Designing a nanobody against ATP synthase subunit epsilon

The target is the F0F1 ATP synthase epsilon subunit of Aestuariivirga sp.: MALHFELVSPARLLFSGDVASVTLPGTEGEMGIYPGHSPLLSTLRPGIVTVTRDGGATERIFVRGGMAEVNPQGLTLLAEVAIPMAEFTADALARQIQAAEADLASAKPGEATRKATEAIDQLRALQTSI

The starting nanobody, numbered sequentially along its chain, is: QVKLQQSGGGLVQPGGSLRLSCAASESIVSNYAVGWYRQAPGNQRELVATILRLGMTSYADSVKGRFTISRDNAKNTVYLQMNNLEPGDTAVYYCNLFRNSGTDDRRDYWGQGTQVTVSS

Co-folded model of the target and the binder:
């Protein structure tokens, strides 16, 4: 059985199809979504969505913000920012770090500060890996 | 072979409304994500509205509150209702049915384009 998966951002449709599984950065931590997964609704932490297709091929997409919904029909991600890793340049990464730093500077204490700090940490970890 | 036939465009005054239609020649609309794109002369094609296979919709900031995407799976047709049109909405509008199907199998169908012109 396959998982119906769709990912959209304000800029574009990034994915719409059937896949074997999706790993996503949920509010409670990294989670794997497989066919038949229990219903859930989660916000997205900054991080990597890994899509595993039939046959084992993977596609990796950086996301920041938005939400994930699992229901009996499938998995839908509405991301505020979504960038396929294959398209992620050093300049694009620097701009994302800069945006996250601006978010931190304007963040109220609590969740907003935690999200912005985590985004910066994730993006800088990716920066050293390019 | 699958064909997407668009209709509903034309010339309209600012503040007016148009409804674009995109009819598929086969019963495939329910299995695809749908996008409406537009392209003004000299510009890159931009995504303005989306309805996902599971029914969720999204819109570009420039058209939120004014445009509504919908589909009728029984009629195999997708619509874009455009209200309160502005001169900046002048463009050729394209409907797109999109799906990643299986490994490396990508299905992508485009309508022929419909001119929308908003001028005083």
């Amino acid at each position: 059985m396959a998982l119906h998966f769709e990912l959209v951002s304000p800029a574009r449709l990034l994915f719409s199809g059937d896949v074997a599984s999706v790993t996503l950065p949920g509010t409670e931590g990294e989670m794997g979504i497989y066919p038949g997964h229990s219903p859930l609704l989660s916000t997205l932490r900054p991080g990597i969505v890994t899509v595993t297709r039939d046959g084992g091929a993977t596609e990796r997409i950086f996301v920041r913000g938005g939400m994930a919904e699992v229901n009996p029909q499938g998995l839908t991600l509405l991301a505020e920012v979504a960038i396929p890793m294959a398209e992620f340049t050093a300049d694009a990464l620097a701009r994302q770090i800069q945006a996250a730093e601006a978010d931190l500077a304007s963040a109220k204490p609590g969740e907003a500060t935690r999200k912005a700090t985590e985004a910066i940490d994730q993006l800088r970890a990716l920066q050293t890996s390019i | 072979q699958v064909k997407l036939q668009q209709s509903g465009g034309g010339l309209v005054q600012p503040g007016g409304s148009l409804r674009l239609s995109c009819a598929a020649s086969e019963s495939i609309v329910s299995n695809y994500a749908v996008g409406w794109y537009r392209q003004a002369p000299g510009n890159q094609r931009e995504l303005v509205a989306t309805i996902l296979r599971l029914g969720m919709t999204s819109y570009a900031d420039s058209v939120k509150g004014r445009f509504t995407i919908s589909r009728d799976n029984a009629k195999n047709t997708v619509y874009l209702q455009m209200n309160n049109l502005e001169p900046g909405d002048t463009a050729v509008y394209y409907c797109n049915l999109f799906r990643n199907s299986g490994t490396d199998d990508r299905r992508d169908y485009w309508g022929q384009g419909t001119q929308v012109t908003v001028s005083s």

All structures and binding effects here are computed, and however plausible, none has been measured.

What happens with Leu52→Trp/Arg53→Ile in the binder's CDR2? Leu52 rests against the target's Glu6, while Arg53 hydrogen-bonds to the target's His4 and, through a backbone contact, to Glu6. The variant is predicted to bind worse and cannot be placed reliably. The bulky indole may crowd this strand, and isoleucine has no side-chain hydrogen bond to offer, but either could be responsible.

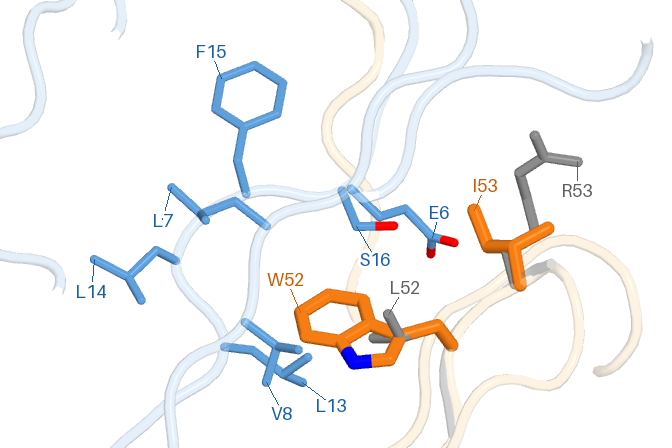
Leu52→Trp/Arg53→Ile laid onto the parent's pose near target Glu6, Val8 and Leu13, with old side chains gray, new ones orange and target residues blue. Throughout, dashed lines are the polar contacts of just the one model drawn; a bond that most other predictions lack is treated as absent in the text.

How does Ser58→Asn fare, at a CDR2 serine that only grazes the target's Val8? The modelled interaction gets stronger. Asn58 packs against Val8 and hydrogen-bonds to the backbone of target Ser9, probably because its longer amide reaches where serine cannot. This variant becomes the parent sequence.

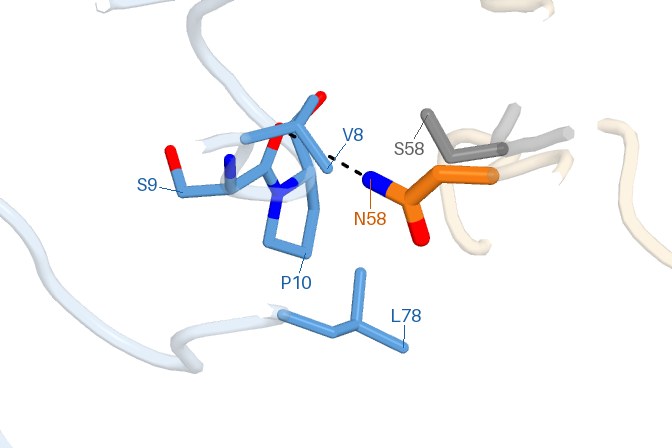
Ser58→Asn beside target Val8, Ser9 and Pro10.

What does Ala33→Arg do in CDR1, where the alanine touches the target's Leu13? The predicted effect is strongly negative, and no dependable pose emerges. A long, charged side chain probably fits poorly against this leucine.

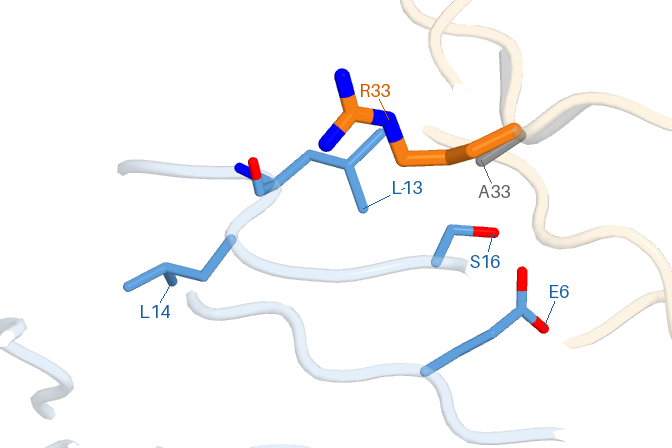
Ala33→Arg laid onto the parent's pose near target Glu6, Leu13 and Ser16.

What follows from Phe98→Ser in CDR3? The ring lies across the target's Leu13, Leu14, Phe15 and Ser16. The variant is predicted to bind much worse, with its position on the target uncertain. A small hydroxyl side chain presumably leaves this largely hydrophobic stretch uncovered.

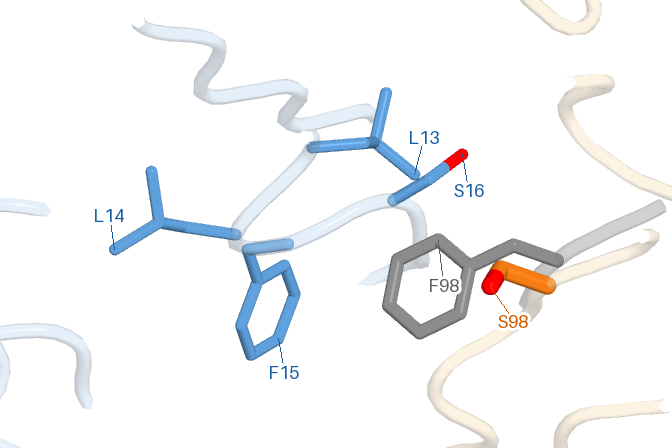
Phe98→Ser beside target Leu13, Leu14, Phe15 and Ser16.

What about Met56→Pro/Thr103→Leu? In CDR2, Met56 packs against the target's Thr76 and Leu78, whereas Thr103 in CDR3 has no lasting contact in the parent. The modelled interaction gets much stronger. Pro56 keeps methionine's partners, and Leu103 settles among target Leu14, Phe15, Glu59, Ile61 and Pro84, with a backbone hydrogen bond to Glu59. Binder Asp104 gains a salt bridge to target Arg53, although it also nears the like-charged Glu59, and binder Asn100 loses a backbone bond to target Gly17. The new contacts at 103 are a likely source of the gain, but proline may contribute. Both substitutions enter the parent sequence.

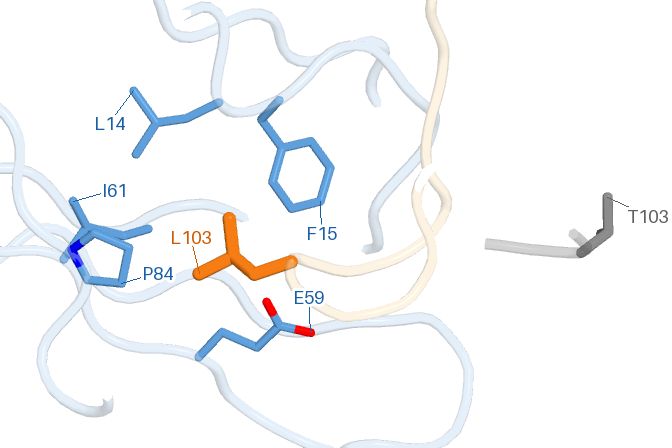
Thr103→Leu among target Leu14, Phe15, Glu59, Ile61 and Pro84, with the old binder laid onto the new pose.

How does the binder respond to Thr50→Asn/Phe98→Val? Thr50 in CDR2 touches the target's Val8 and Leu13, and Phe98 still spans target Leu13 to Ser16. Predicted binding is far worse, and the model finds no trustworthy arrangement. Losing the ring is a plausible cause, given the serine result, though a polar amide against two aliphatic residues could also cost something.

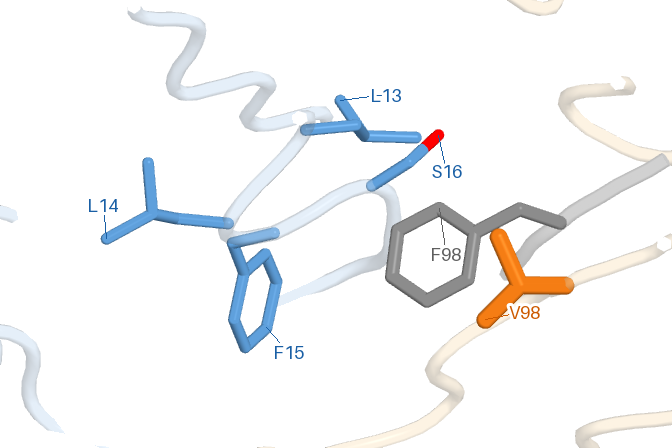
Phe98→Val beside target Leu13, Leu14, Phe15 and Ser16.

What is the effect of Leu52→Val/Leu103→Phe? Leu52 now contacts the target's Glu6 and Val8, and Leu103 occupies the patch around target Phe15 and Ile61. The modelled interaction gets much weaker. Val52 no longer reaches Val8, and Phe103 keeps leucine's packing partners but loses the backbone bond to Glu59. Either loss might outweigh a new salt bridge from binder Arg53 to target Asp18.

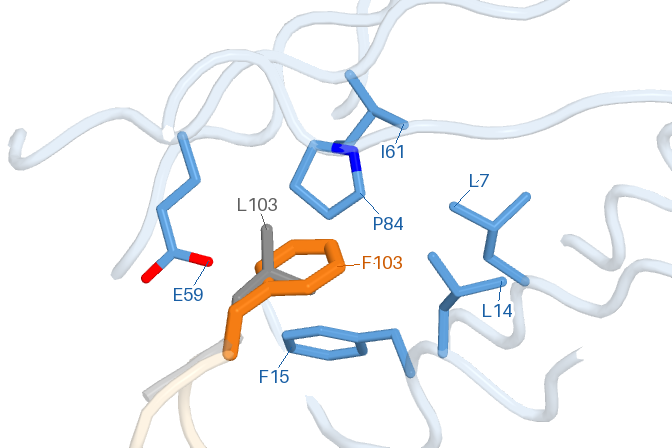
Leu103→Phe among target Leu14, Phe15, Glu59, Ile61 and Pro84.

What comes of Gly102→Ile, at a CDR3 glycine that just brushes the target's Phe15, Arg53 and Glu59? This round is predicted to bind far worse. Ile102 packs against target Arg53 and Asp54 and forms a backbone bond with Asp18. However, binder Pro56 leaves target Thr76 and Leu78, and binder Asn100 loses its bond to the target's Leu14 backbone. The loop may need glycine's flexibility for the other contacts to form together.

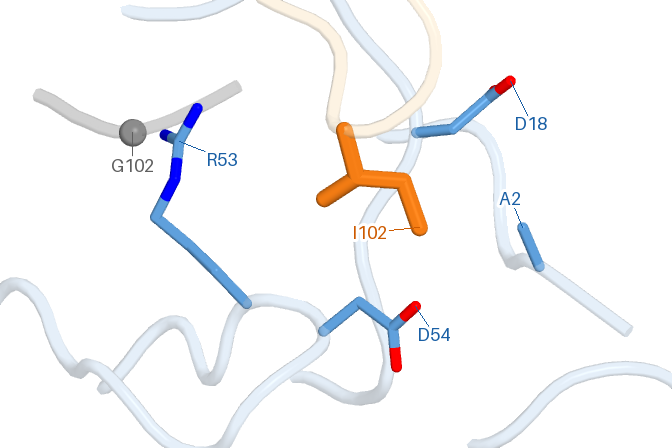
Gly102→Ile near target Asp18, Arg53 and Asp54, with the old binder laid onto the new pose.

What does Ala33→Gly do at the binder's contact with target Leu13? The predicted effect is large and negative, with no convincing pose. Since arginine also fared badly, the position seems to suit a small side chain, perhaps for packing or for holding the loop's shape.

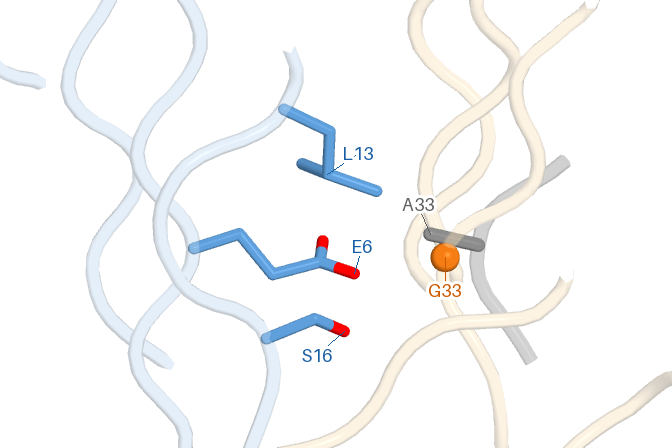
Ala33→Gly near target Glu6, Leu13 and Ser16.

How does Arg53→Leu/Ser101→His turn out? Binder Arg53 engages the target's His4 and Glu6, while Ser101 in CDR3 makes a backbone hydrogen bond to the target's own Arg53. Modelled binding weakens greatly, and the placement is unreliable. This is consistent with the earlier aliphatic replacement at 53, but neither was tested alone.

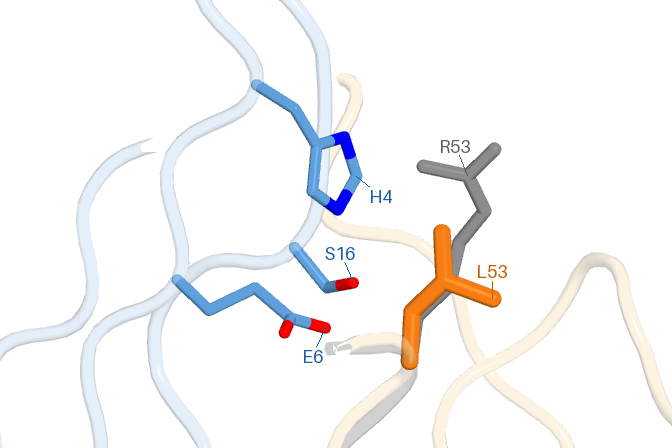
Arg53→Leu laid onto the parent's pose near target His4, Glu6 and Ser16.

What happens with Asn58→Gly/Ser101→Arg? Asn58 sits against target Val8, and Ser101 bonds to target Arg53. The pair is predicted to bind much worse, and no clear binding mode appears. Glycine removes a side chain already found useful, and an arginine at 101 may be repelled by the target's arginine.

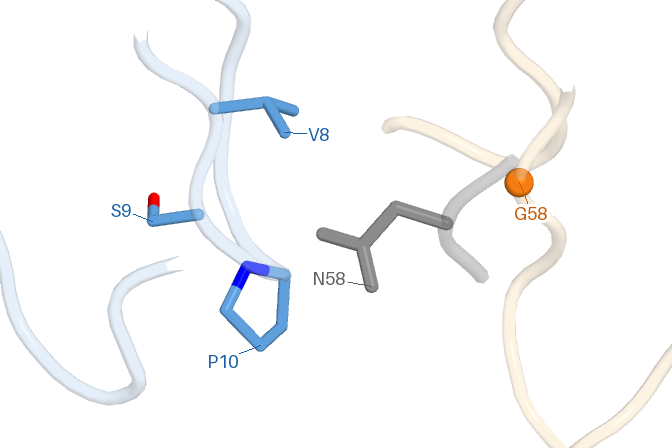
Asn58→Gly beside target Val8, Ser9 and Pro10.

What does Pro56→Ala/Leu103→Gln bring? Pro56 touches target Thr76 and Leu78, and Leu103 covers the patch by target Phe15 while bonding to Glu59. Predicted binding is about the same, so the parent sequence stays. Ala56 retains only Leu78. Gln103 trades the hydrophobic patch for packing and a hydrogen bond with target Arg53, keeping the backbone bond to Glu59. Binder Asn100 loses contacts with target Phe15 and Ser16, and binder Asp104 loses its salt bridge. The new polar contact may offset these losses, and the Glu59 bond, shared by leucine and glutamine but not phenylalanine, may matter more than hydrophobicity alone.

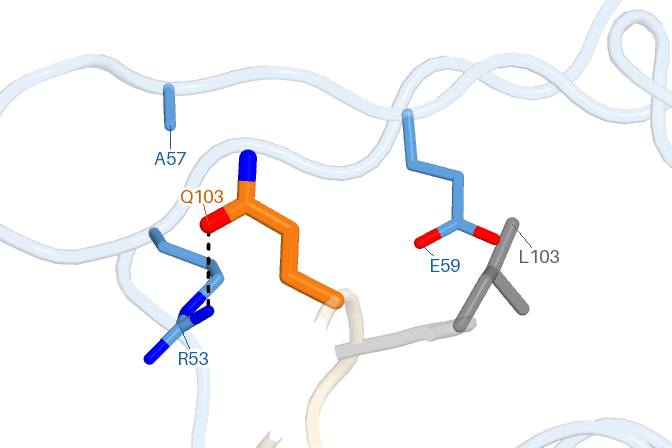
Leu103→Gln near target Arg53, Ala57 and Glu59, with the old binder laid onto the new pose.

How does Leu54→Phe/Ser101→Leu fare? Leu54 in CDR2 nestles against the target's His4, Gln73 and Gly74 with a backbone bond to Glu6, and Ser101 bonds to target Arg53. The modelled interaction gets far weaker. The binder shifts: Phe54 loses Gly74 and the Glu6 bond, Leu101 scarcely reaches target Arg53, and binder Thr50 and Pro56 lose packing. New contacts from binder Tyr37 and Arg53 apparently do not compensate. Either larger side chain could have displaced the loops.

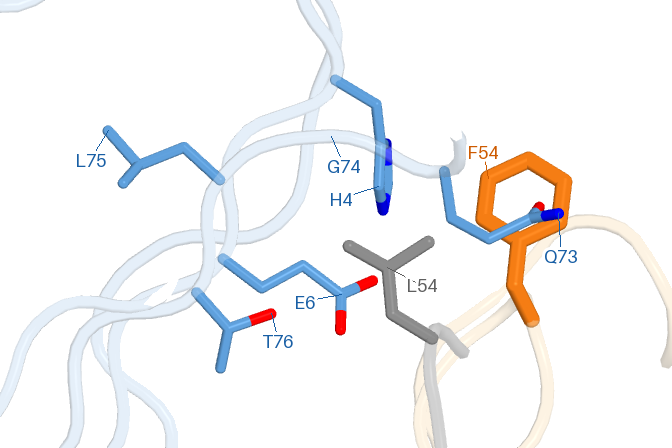
Leu54→Phe near target His4, Glu6, Gln73 and Gly74.

What about Phe98→Ile, at the ring covering target Leu13 to Ser16? The predicted effect is negative. Ile98 holds Leu13 and Phe15 but misses Leu14 and Ser16. Binder Thr50 loses its packing and binder Leu54 its bond to target Glu6, although binder Tyr37 and Asp105 gain polar contacts. With serine and valine, this suggests that the site rewards a broad hydrophobic surface, which isoleucine only partly supplies.

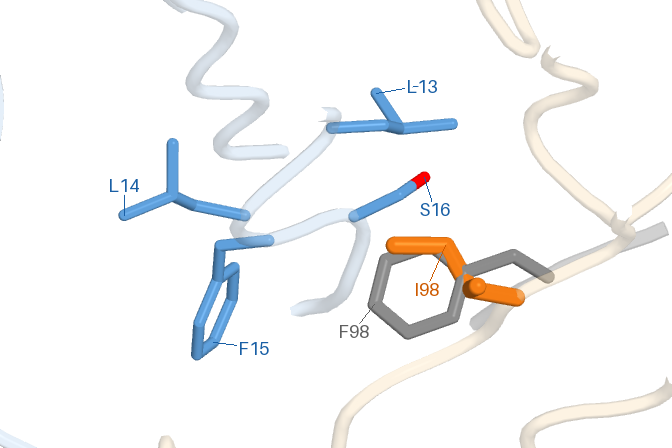
Phe98→Ile beside target Leu13, Leu14, Phe15 and Ser16.

What results from Gly35→Pro/Asp104→Tyr? Gly35 in CDR1 has no regular partner, while Asp104 pairs with target Arg53 but lies near target Glu59. This variant is predicted to bind better. Pro35 packs against target Leu13, Tyr104 packs and hydrogen-bonds with target Glu87, and binder Asp105 takes over the salt bridge. Binder Ala33, Thr50 and Pro56 lose contact with target Leu13, Val8 and Leu78, respectively. Added packing and relief of charge repulsion could both help, and the pair is carried into the parent sequence.

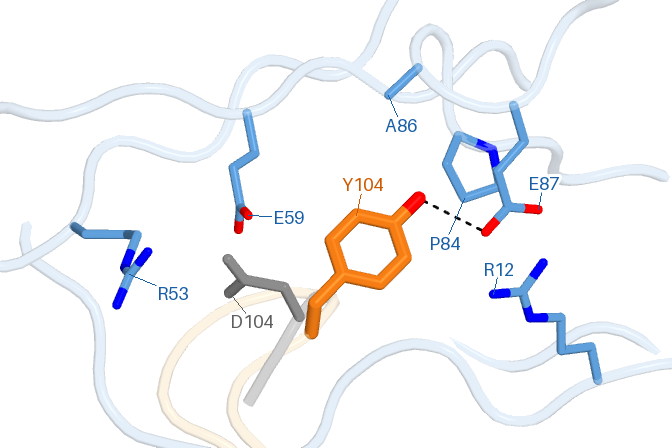
Asp104→Tyr near target Arg53, Glu59 and Glu87.

What does Pro35→Ile/Asn58→Arg do? Pro35 contacts target Leu13, and Asn58 holds target Val8 and the Ser9 backbone. Predicted binding becomes much worse. Ile35 still touches Leu13, but Arg58 abandons both partners and merely skims target Leu78. Binder Thr50, Leu52 and Pro56 also lose packing. Arginine may be too long for the asparagine's site, although the loss of proline could contribute.

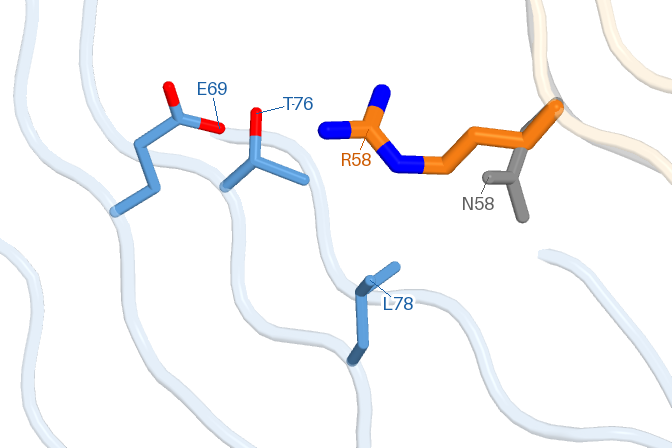
Asn58→Arg near target Glu69, Thr76 and Leu78, with the old binder laid onto the new pose.

The best design carries Gly35→Pro/Met56→Pro/Ser58→Asn/Thr103→Leu/Asp104→Tyr. It has a confidently modelled interface and is predicted to bind far better than the starting nanobody: QVKLQQSGGGLVQPGGSLRLSCAASESIVSNYAVPWYRQAPGNQRELVATILRLGPTNYADSVKGRFTISRDNAKNTVYLQMNNLEPGDTAVYYCNLFRNSGLYDRRDYWGQGTQVTVSS

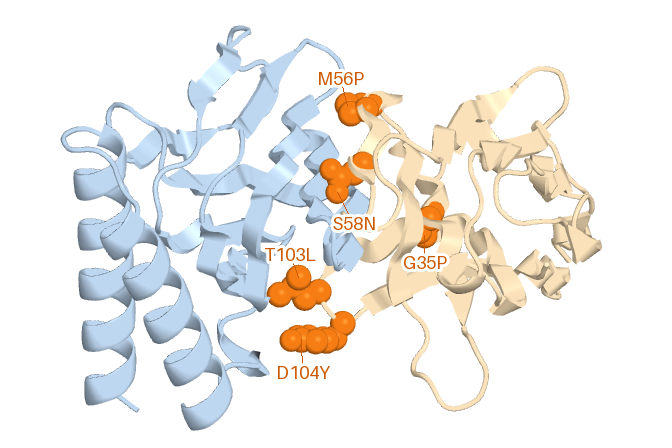
The final complex, with the target pale blue, the binder pale orange and side chains that differ from the start as orange spheres.

For this target, the predictions favor covering its strand from Leu13 to Ser16 with the binder's broad Phe98 ring, supported by compact Pro35 and Thr50 and by hydrogen bonds from Asn100, with alanine kept at 33. Along the target's His4 to Ser9, they favor Asn58's amide and keeping Leu52, Arg53 and Leu54, though those three were only changed alongside other residues. In CDR3 they favor a flexible Gly102 and a residue at 103 that preserves the backbone bond to target Glu59, with leucine preferred and glutamine apparently tolerated. Tyr104 reaches target Glu87, while Asp105 supplies a negative charge for target Arg53. The changes to avoid are shrinking binder residue 98, putting arginine or glycine at 33, and adding bulk at 102. With less certainty, the same goes for enlarging Ser101, replacing Asn58 with glycine or arginine, and putting aromatic rings at 52, 54 or 103.